# Tuning a minibinder against RNA polymerase subunit Rpo11

The target is DNA-directed RNA polymerase subunit Rpo11 from unclassified Euryarchaeota, possibly a single domain of it: MQLRLLEKGKNSIRIEISNPDDTVVYPLLTALLRHEDVSDARYFTGHPQLDKPVLTIETKKGNPQTVLKKVAEDLASEYASAKQLLERELK

The starting binder has 93 residues: SDFLELIEGLSEEEIVKAFRILKRSGLYDAALAIAIIARNGGFYEELVDEDDEDGDVSDILSILAYPALDFLKDGGIFIEKDNRLYYIRLKEQ

The site is mostly helical. Binder helices 1 and 2 cover the target's Y79 to L90, while helix 3 lies across target D22 to R34 and also reaches L75, E78 and Y79. All structures and binding effects here are computed predictions, and none is measured.

Each round changes the parent sequence, meaning the best binder so far. Changes come in pairs, so their separate effects are usually uncertain.

## Helix 3 and the surrounding loops

Round 1 tries L27E/A33P. The binder's loop residue L27 rests against target E78 and A82, and its A33, in helix 3, against Y79. The modelled interface deteriorates sharply. The new glutamate sits near the like-charged E78, and the proline reaches target T23 and Y79 in a shifted pose. Charge repulsion and a proline-strained helix are both plausible causes.

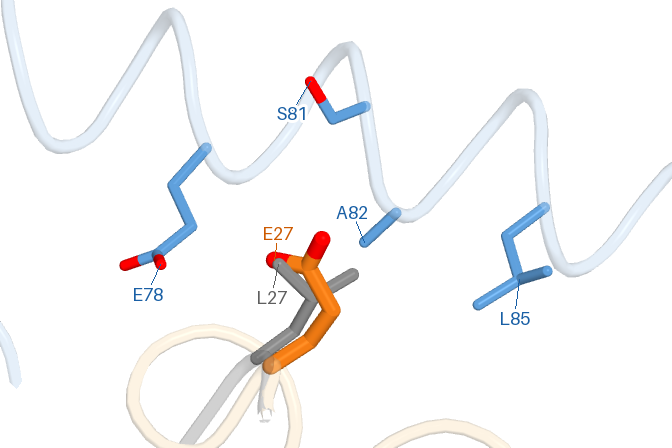
L27E beside target E78, S81, A82 and L85, with the old side chain gray, the new one orange and target residues blue. Throughout, dashed lines are the polar contacts of just the one model drawn; the discussion ignores those that don't recur across predictions.

Round 2 brings D29Y/K81L. Binder D29, in helix 3, forms a salt bridge with target R34, touches L75 and E78, and hydrogen-bonds to E78 through the backbone. K81, in strand 1, has no steady contact. The prediction is essentially unchanged. Tyrosine trades the salt bridge for a hydrogen bond to R34 and adds target P27, T30 and A31, so extra packing may offset the lost charge pair. The starting design remains the parent.

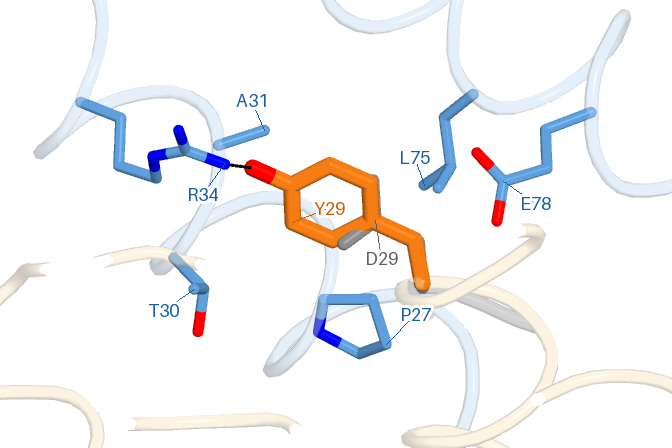
D29Y among target P27, T30, A31, R34, L75 and E78.

In round 3, E14A/P67H alters a helix 2 residue that grazes target L90 and a loop residue with no stable contact. The modelled interface holds level. Neither replacement finds a new partner, which fits peripheral positions, and neither is kept.

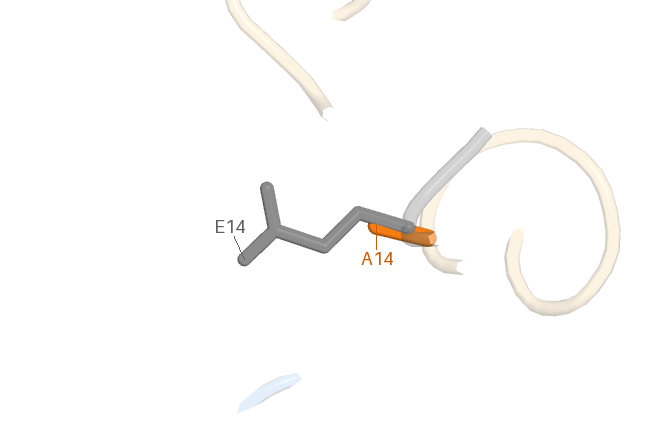
E14A, with no target residue near enough to draw.

Round 4 pairs L10V/K81T. Binder L10, in the loop after helix 1, leans on target L90, while K81 makes no lasting contact. This is a predicted loss. Valine no longer holds L90, and binder I21 loses it too, although binder I7 picks up target L86. The shorter side chain probably leaves that end of the hydrophobic patch less well covered.

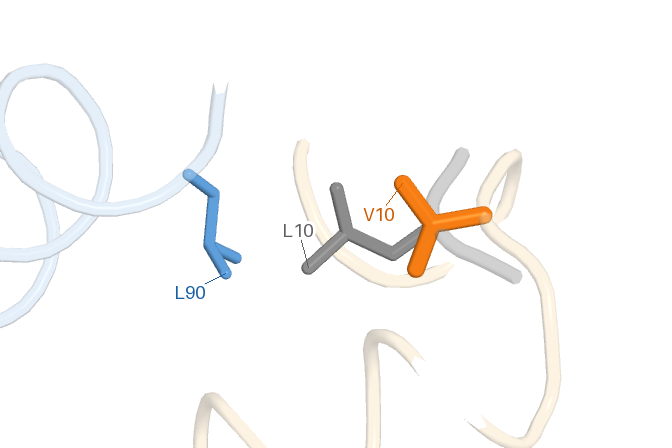
L10V next to target L90.

Round 5 tests I36Y/R89Y. Binder I36, in helix 3, nestles among target D22, T23, Y26 and P27, and R89, in strand 2, skims D40. The pair is expected to hurt badly. Y36 retains only target Y26, and Y89 has no steady partner. The long aromatic ring may not fit where a compact, branched side chain does.

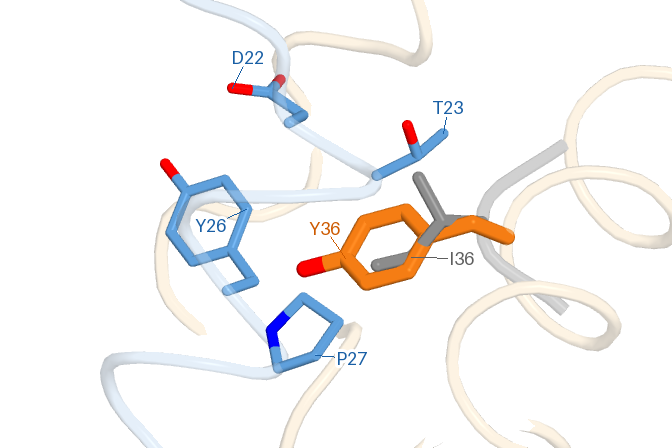
I36Y with target D22, T23, Y26 and P27.

Round 6 makes D29W/I37L in helix 3, replacing the salt-bridge partner of target R34 and an isoleucine that touches T23. The modelled interface deteriorates. Tryptophan lies against target T30, A31, R34, L75 and E78, but lacks the polar link to R34 that aspartate and tyrosine make. Leucine only brushes T23, and binder L4 loses that residue, so either change could be responsible.

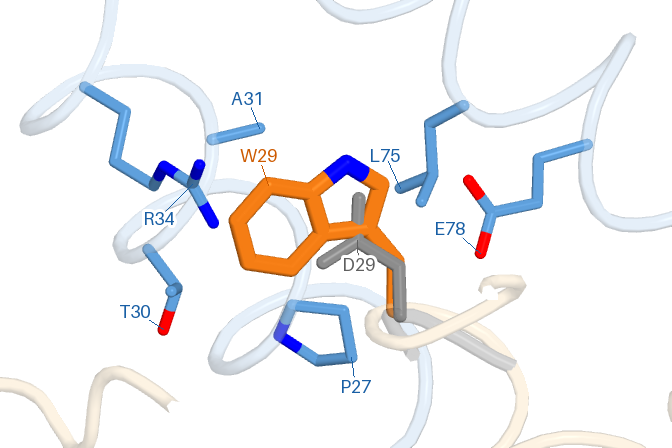
D29W amid target P27, T30, A31, R34, L75 and E78.

## The hydrophobic face of helices 1 to 3

Round 7 introduces A18F/L32R. Binder A18, in helix 2, contacts target L86, and L32, in helix 3, contacts P27. The result is a large predicted loss. The binder cannot be placed reliably, so new contacts are unknown. Phenylalanine may crowd a tight spot, and arginine brings charge to a nonpolar contact.

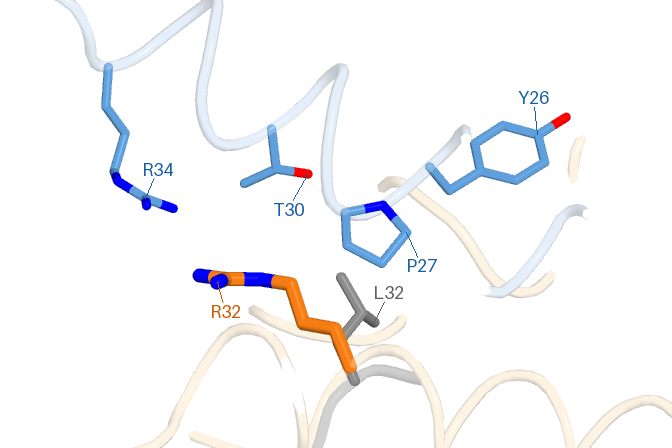
L32R near target Y26, P27, T30 and R34.

Round 8 takes S1W/F3I to the N-terminus. Binder S1 glances off target Y79, while F3, in helix 1, sits against Y79, A82 and K83. The modelled interface deteriorates greatly. Yet tryptophan reaches target V24, L75, A76 and Y79, and isoleucine keeps the partners of F3. The contacts explain little, apart from binder L4 leaving Y79 as the pose shifts.

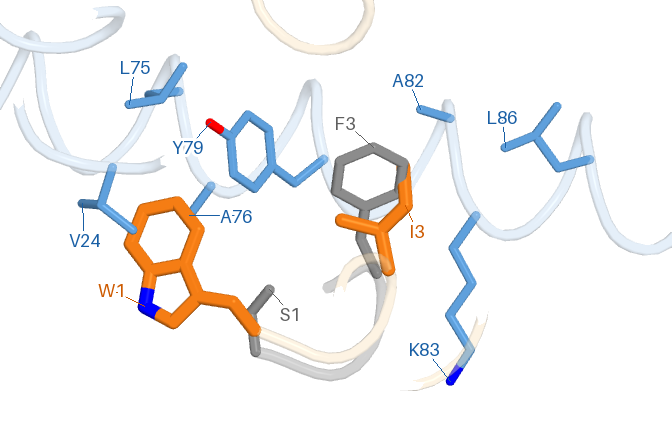
F3I and S1W with target V24, L75, A76, Y79, A82, K83 and L86.

For round 9 the changes are L6R/A30N. Binder L6, in helix 1, meets target K83 and L86. Its A30, in helix 3, touches Y79 and makes a backbone hydrogen bond to E78. Together the changes are expected to hurt severely, and no dependable binding arrangement emerges. Arginine could repel K83, and asparagine may be too large and polar for the alanine's space.

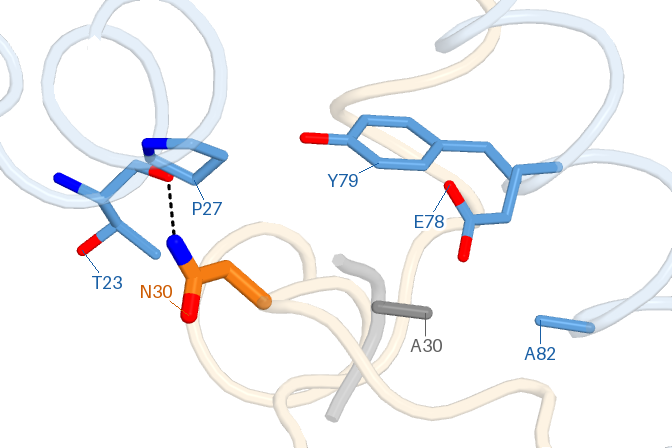
A30N near target T23, P27, E78, Y79 and A82.

## The R34 salt bridge and helix 5

Round 10 combines D29E/S58N, changing the aspartate beside target R34, L75 and E78 and a helix 5 serine with no steady contact. The modelled interface improves, and this becomes the parent sequence. Glutamate keeps the salt bridge and backbone hydrogen bond while adding target P27 and A31, and binder A30 now also rests on E78. The extra methylene plausibly adds packing without sacrificing the charge pair, though the like-charged E78 remains close. N58 has no regular partner, but an indirect effect is possible.

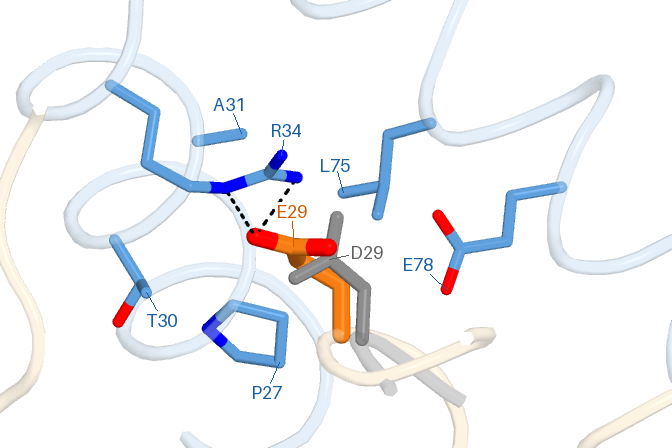
D29E with target P27, T30, A31, R34, L75 and E78.

Round 11 applies V57K/L61Y to two helix 5 residues, neither in steady contact with the target. There is no appreciable predicted gain or loss. The replacements also stay off the interface, which likely explains the tolerance, and the parent is retained.

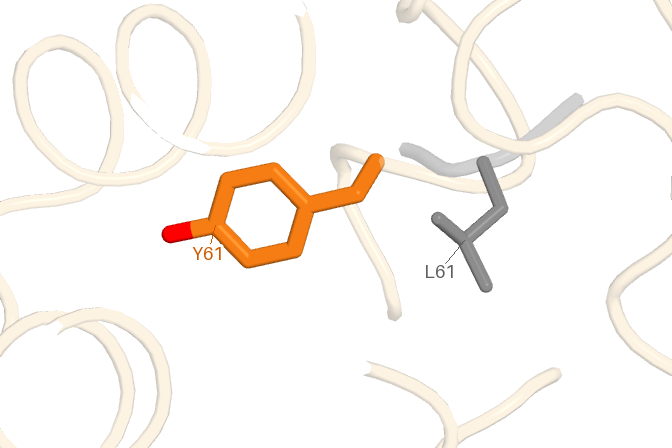
L61Y, with the old binder laid onto the new pose and no target residue within drawing range.

## Helix 1 and its neighbours along the Y79 helix

Round 12 tries F3R/I37W, replacing the binder's ring against target Y79, A82 and K83 and its helix 3 contact with T23. The predicted loss is large, and the complex has no trustworthy geometry. Arginine would put positive charge beside K83, while tryptophan may be too bulky next to T23.

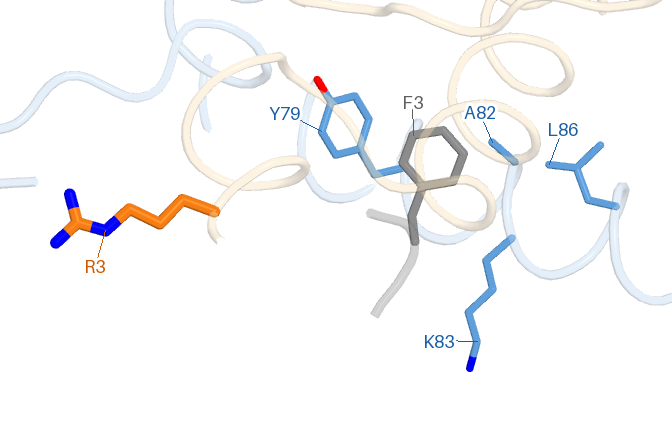
F3R laid onto the parent's pose, with target Y79, A82, K83 and L86.

Round 13 changes that same ring in F3E/L22W, along with the helix 2 leucine that touches target A82 and L86. The modelled interface deteriorates drastically, leaving the binder's placement uncertain. Although glutamate could in principle pair with K83, it offers little nonpolar surface for Y79 and A82. Tryptophan may also overfill the leucine's space.

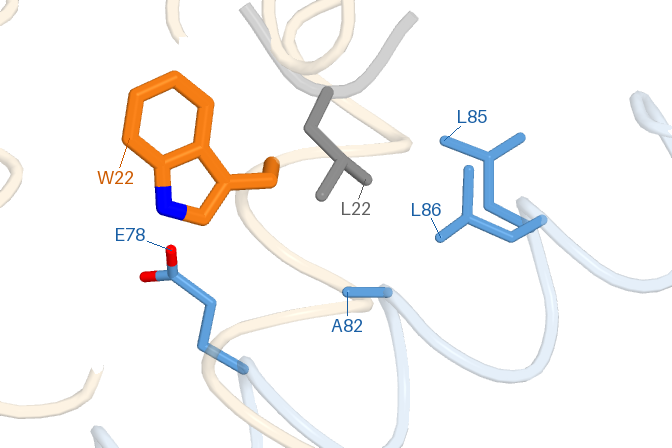
L22W laid onto the parent's pose, with target E78, A82, L85 and L86.

Round 14 is L6Y/S25A. Binder L6 lies against target K83 and L86, and S25, in helix 2, has only a marginal contact with L85. The pair is expected to help and is carried forward as the new parent. Tyrosine keeps both partners and extends to target E87, while alanine still only grazes L85. In the adjusted pose, binder A33 regains target Y79 and binder L72 gains Y26, though binder D2 slips from K83. A broader ring with a polar tip may suit this partly charged edge, and alanine may steady helix 2.

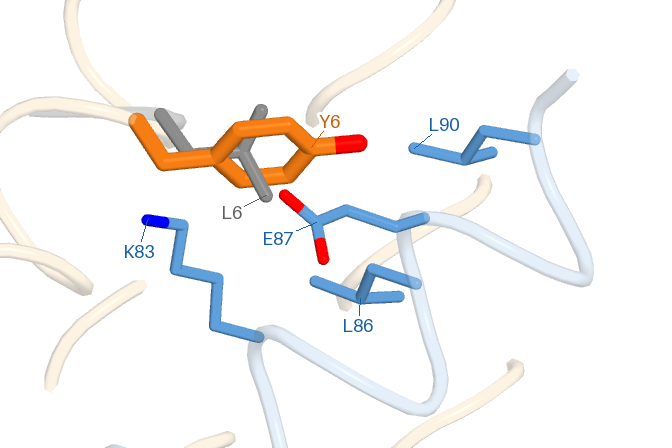
L6Y alongside target K83, L86, E87 and L90.

Round 15 tests L4I/Y28P. Binder L4, in helix 1, bridges target T23 and Y79, and Y28, at the start of helix 3, lightly touches E78. A predicted loss follows. Isoleucine keeps both partners, proline skims target R34 and E78, and binder L72 loses Y26. These small differences give no clear cause, though proline may alter how helix 3 begins.

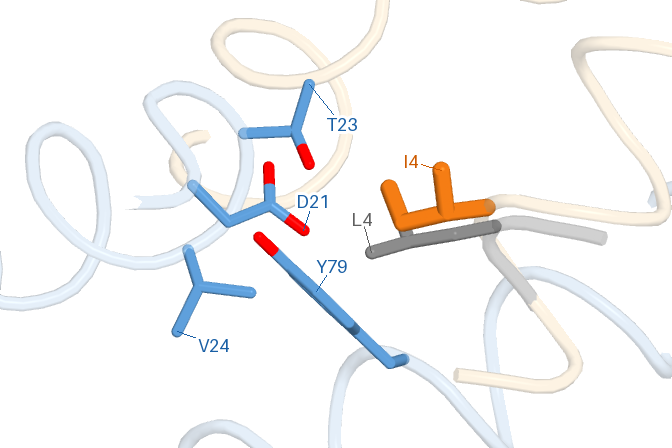
L4I with target D21, T23, V24 and Y79.

Round 16 brings F3E/L32M, changing the binder's contacts with target Y79, A82 and K83 and with P27, respectively. This is expected to hurt substantially. Methionine keeps P27 and adds target Y26, but glutamate holds no steady contact. Binder L4 also loses T23 and Y79, and binder Y6 loses K83. The pattern suggests that F3 anchors helix 1, consistent with the large predicted loss in every round that replaces it.

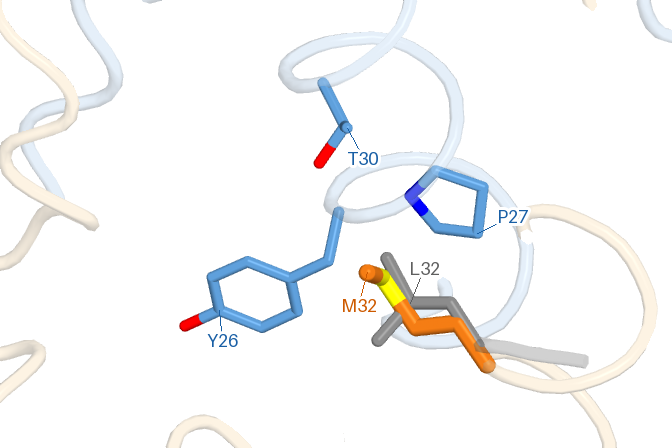
L32M beside target Y26, P27 and T30.

## Helix 3 and the loop near target Y26

Round 17 makes E29D/A33I. Binder E29 pairs with target R34 and touches P27, A31 and L75, while A33 faces Y79. The modelled interface deteriorates steeply. Aspartate keeps the salt bridge but gives up P27 and A31. Isoleucine adds target T23, yet binder L4, A30 and I37 lose packing against Y79, E78 and T23, respectively. Beyond undoing the D29E change, the pair may wedge the helices apart with extra bulk at position 33.

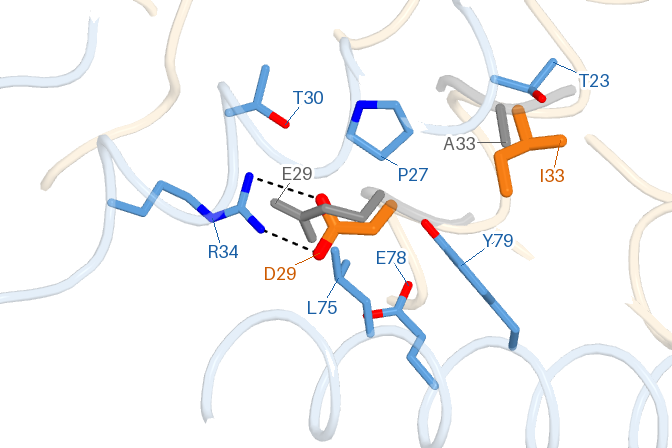
E29D and A33I with target T23, P27, T30, R34, L75, E78 and Y79.

Round 18 joins Y28P/I37V in helix 3, where the tyrosine brushes target E78 and the isoleucine rests on T23. The pair is expected to hurt. Proline only skims R34 and E78, and valine scarcely reaches T23. Binder I21 loses target L90, although binder D2 regains K83 and binder F71 regains target L29 and L33. Weaker T23 packing is a possible cause, as is the proline shared with round 15.

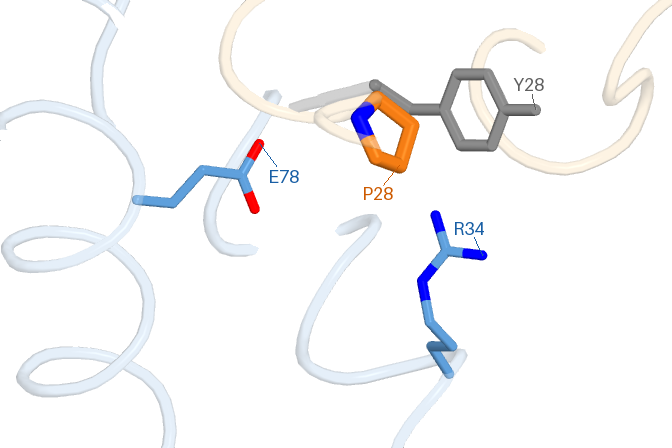
Y28P near target R34 and E78.

Round 19 tries D2P/L72A. Binder D2, in helix 1, is at the fringe of target K83, and loop residue L72 touches target Y26 and L29. The predicted effect is about neutral, so the parent stays. Proline settles against K83, while alanine loses the loop contacts. The effects may cancel, or both may be minor.

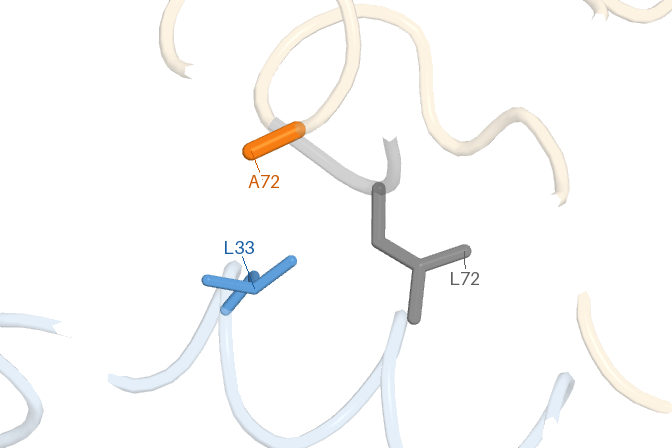
L72A near target L33, with the old binder laid onto the new pose.

## What this target wants from a binder

The best design comes from round 14 and carries L6Y/S25A/D29E/S58N. It has a confidently modelled interface and represents a large predicted gain over the start.

Its sequence is: SDFLEYIEGLSEEEIVKAFRILKRAGLYEAALAIAIIARNGGFYEELVDEDDEDGDVNDILSILAYPALDFLKDGGIFIEKDNRLYYIRLKEQ

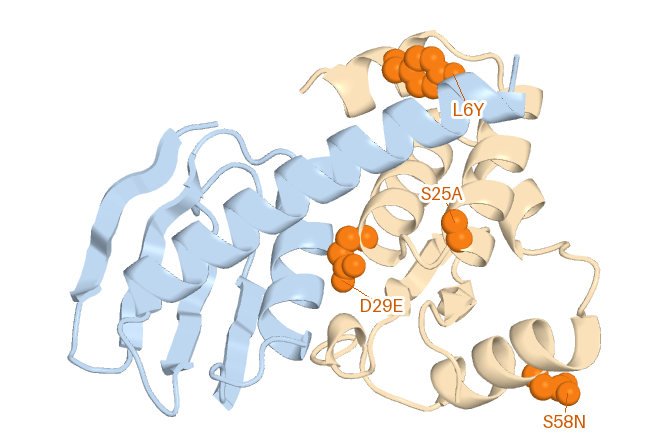
The final complex, with the target pale blue, the binder pale orange and side chains that differ from the start as orange spheres.

The predictions favor a continuous nonpolar surface along the target helix from Y79 to L90. On the binder, that means an aromatic F3 against target Y79, A82 and K83, with Y6 reaching the polar edge at E87. Binder L10, A18, I21, L22 and L27 complete that cover, and L4 links target Y79 to T23.

In helix 3, they favor glutamate at position 29, which both pairs with target R34 and contacts nearby nonpolar residues. Binder positions 30 and 33 appear to need small side chains against target Y79, while aliphatic L32, I36 and I37 suit the target's D22 to P27 stretch.

The predictions disfavor charge at binder positions 3, 6, 27 and 32, large aromatics at 18, 22, 36 and 37, and proline at 28 or 33, although paired changes leave individual blame uncertain. Binder positions 14, 57, 61 and 67 look tolerant. Extra contacts alone do not assure a predicted gain, particularly when the existing anchors shift to accommodate them.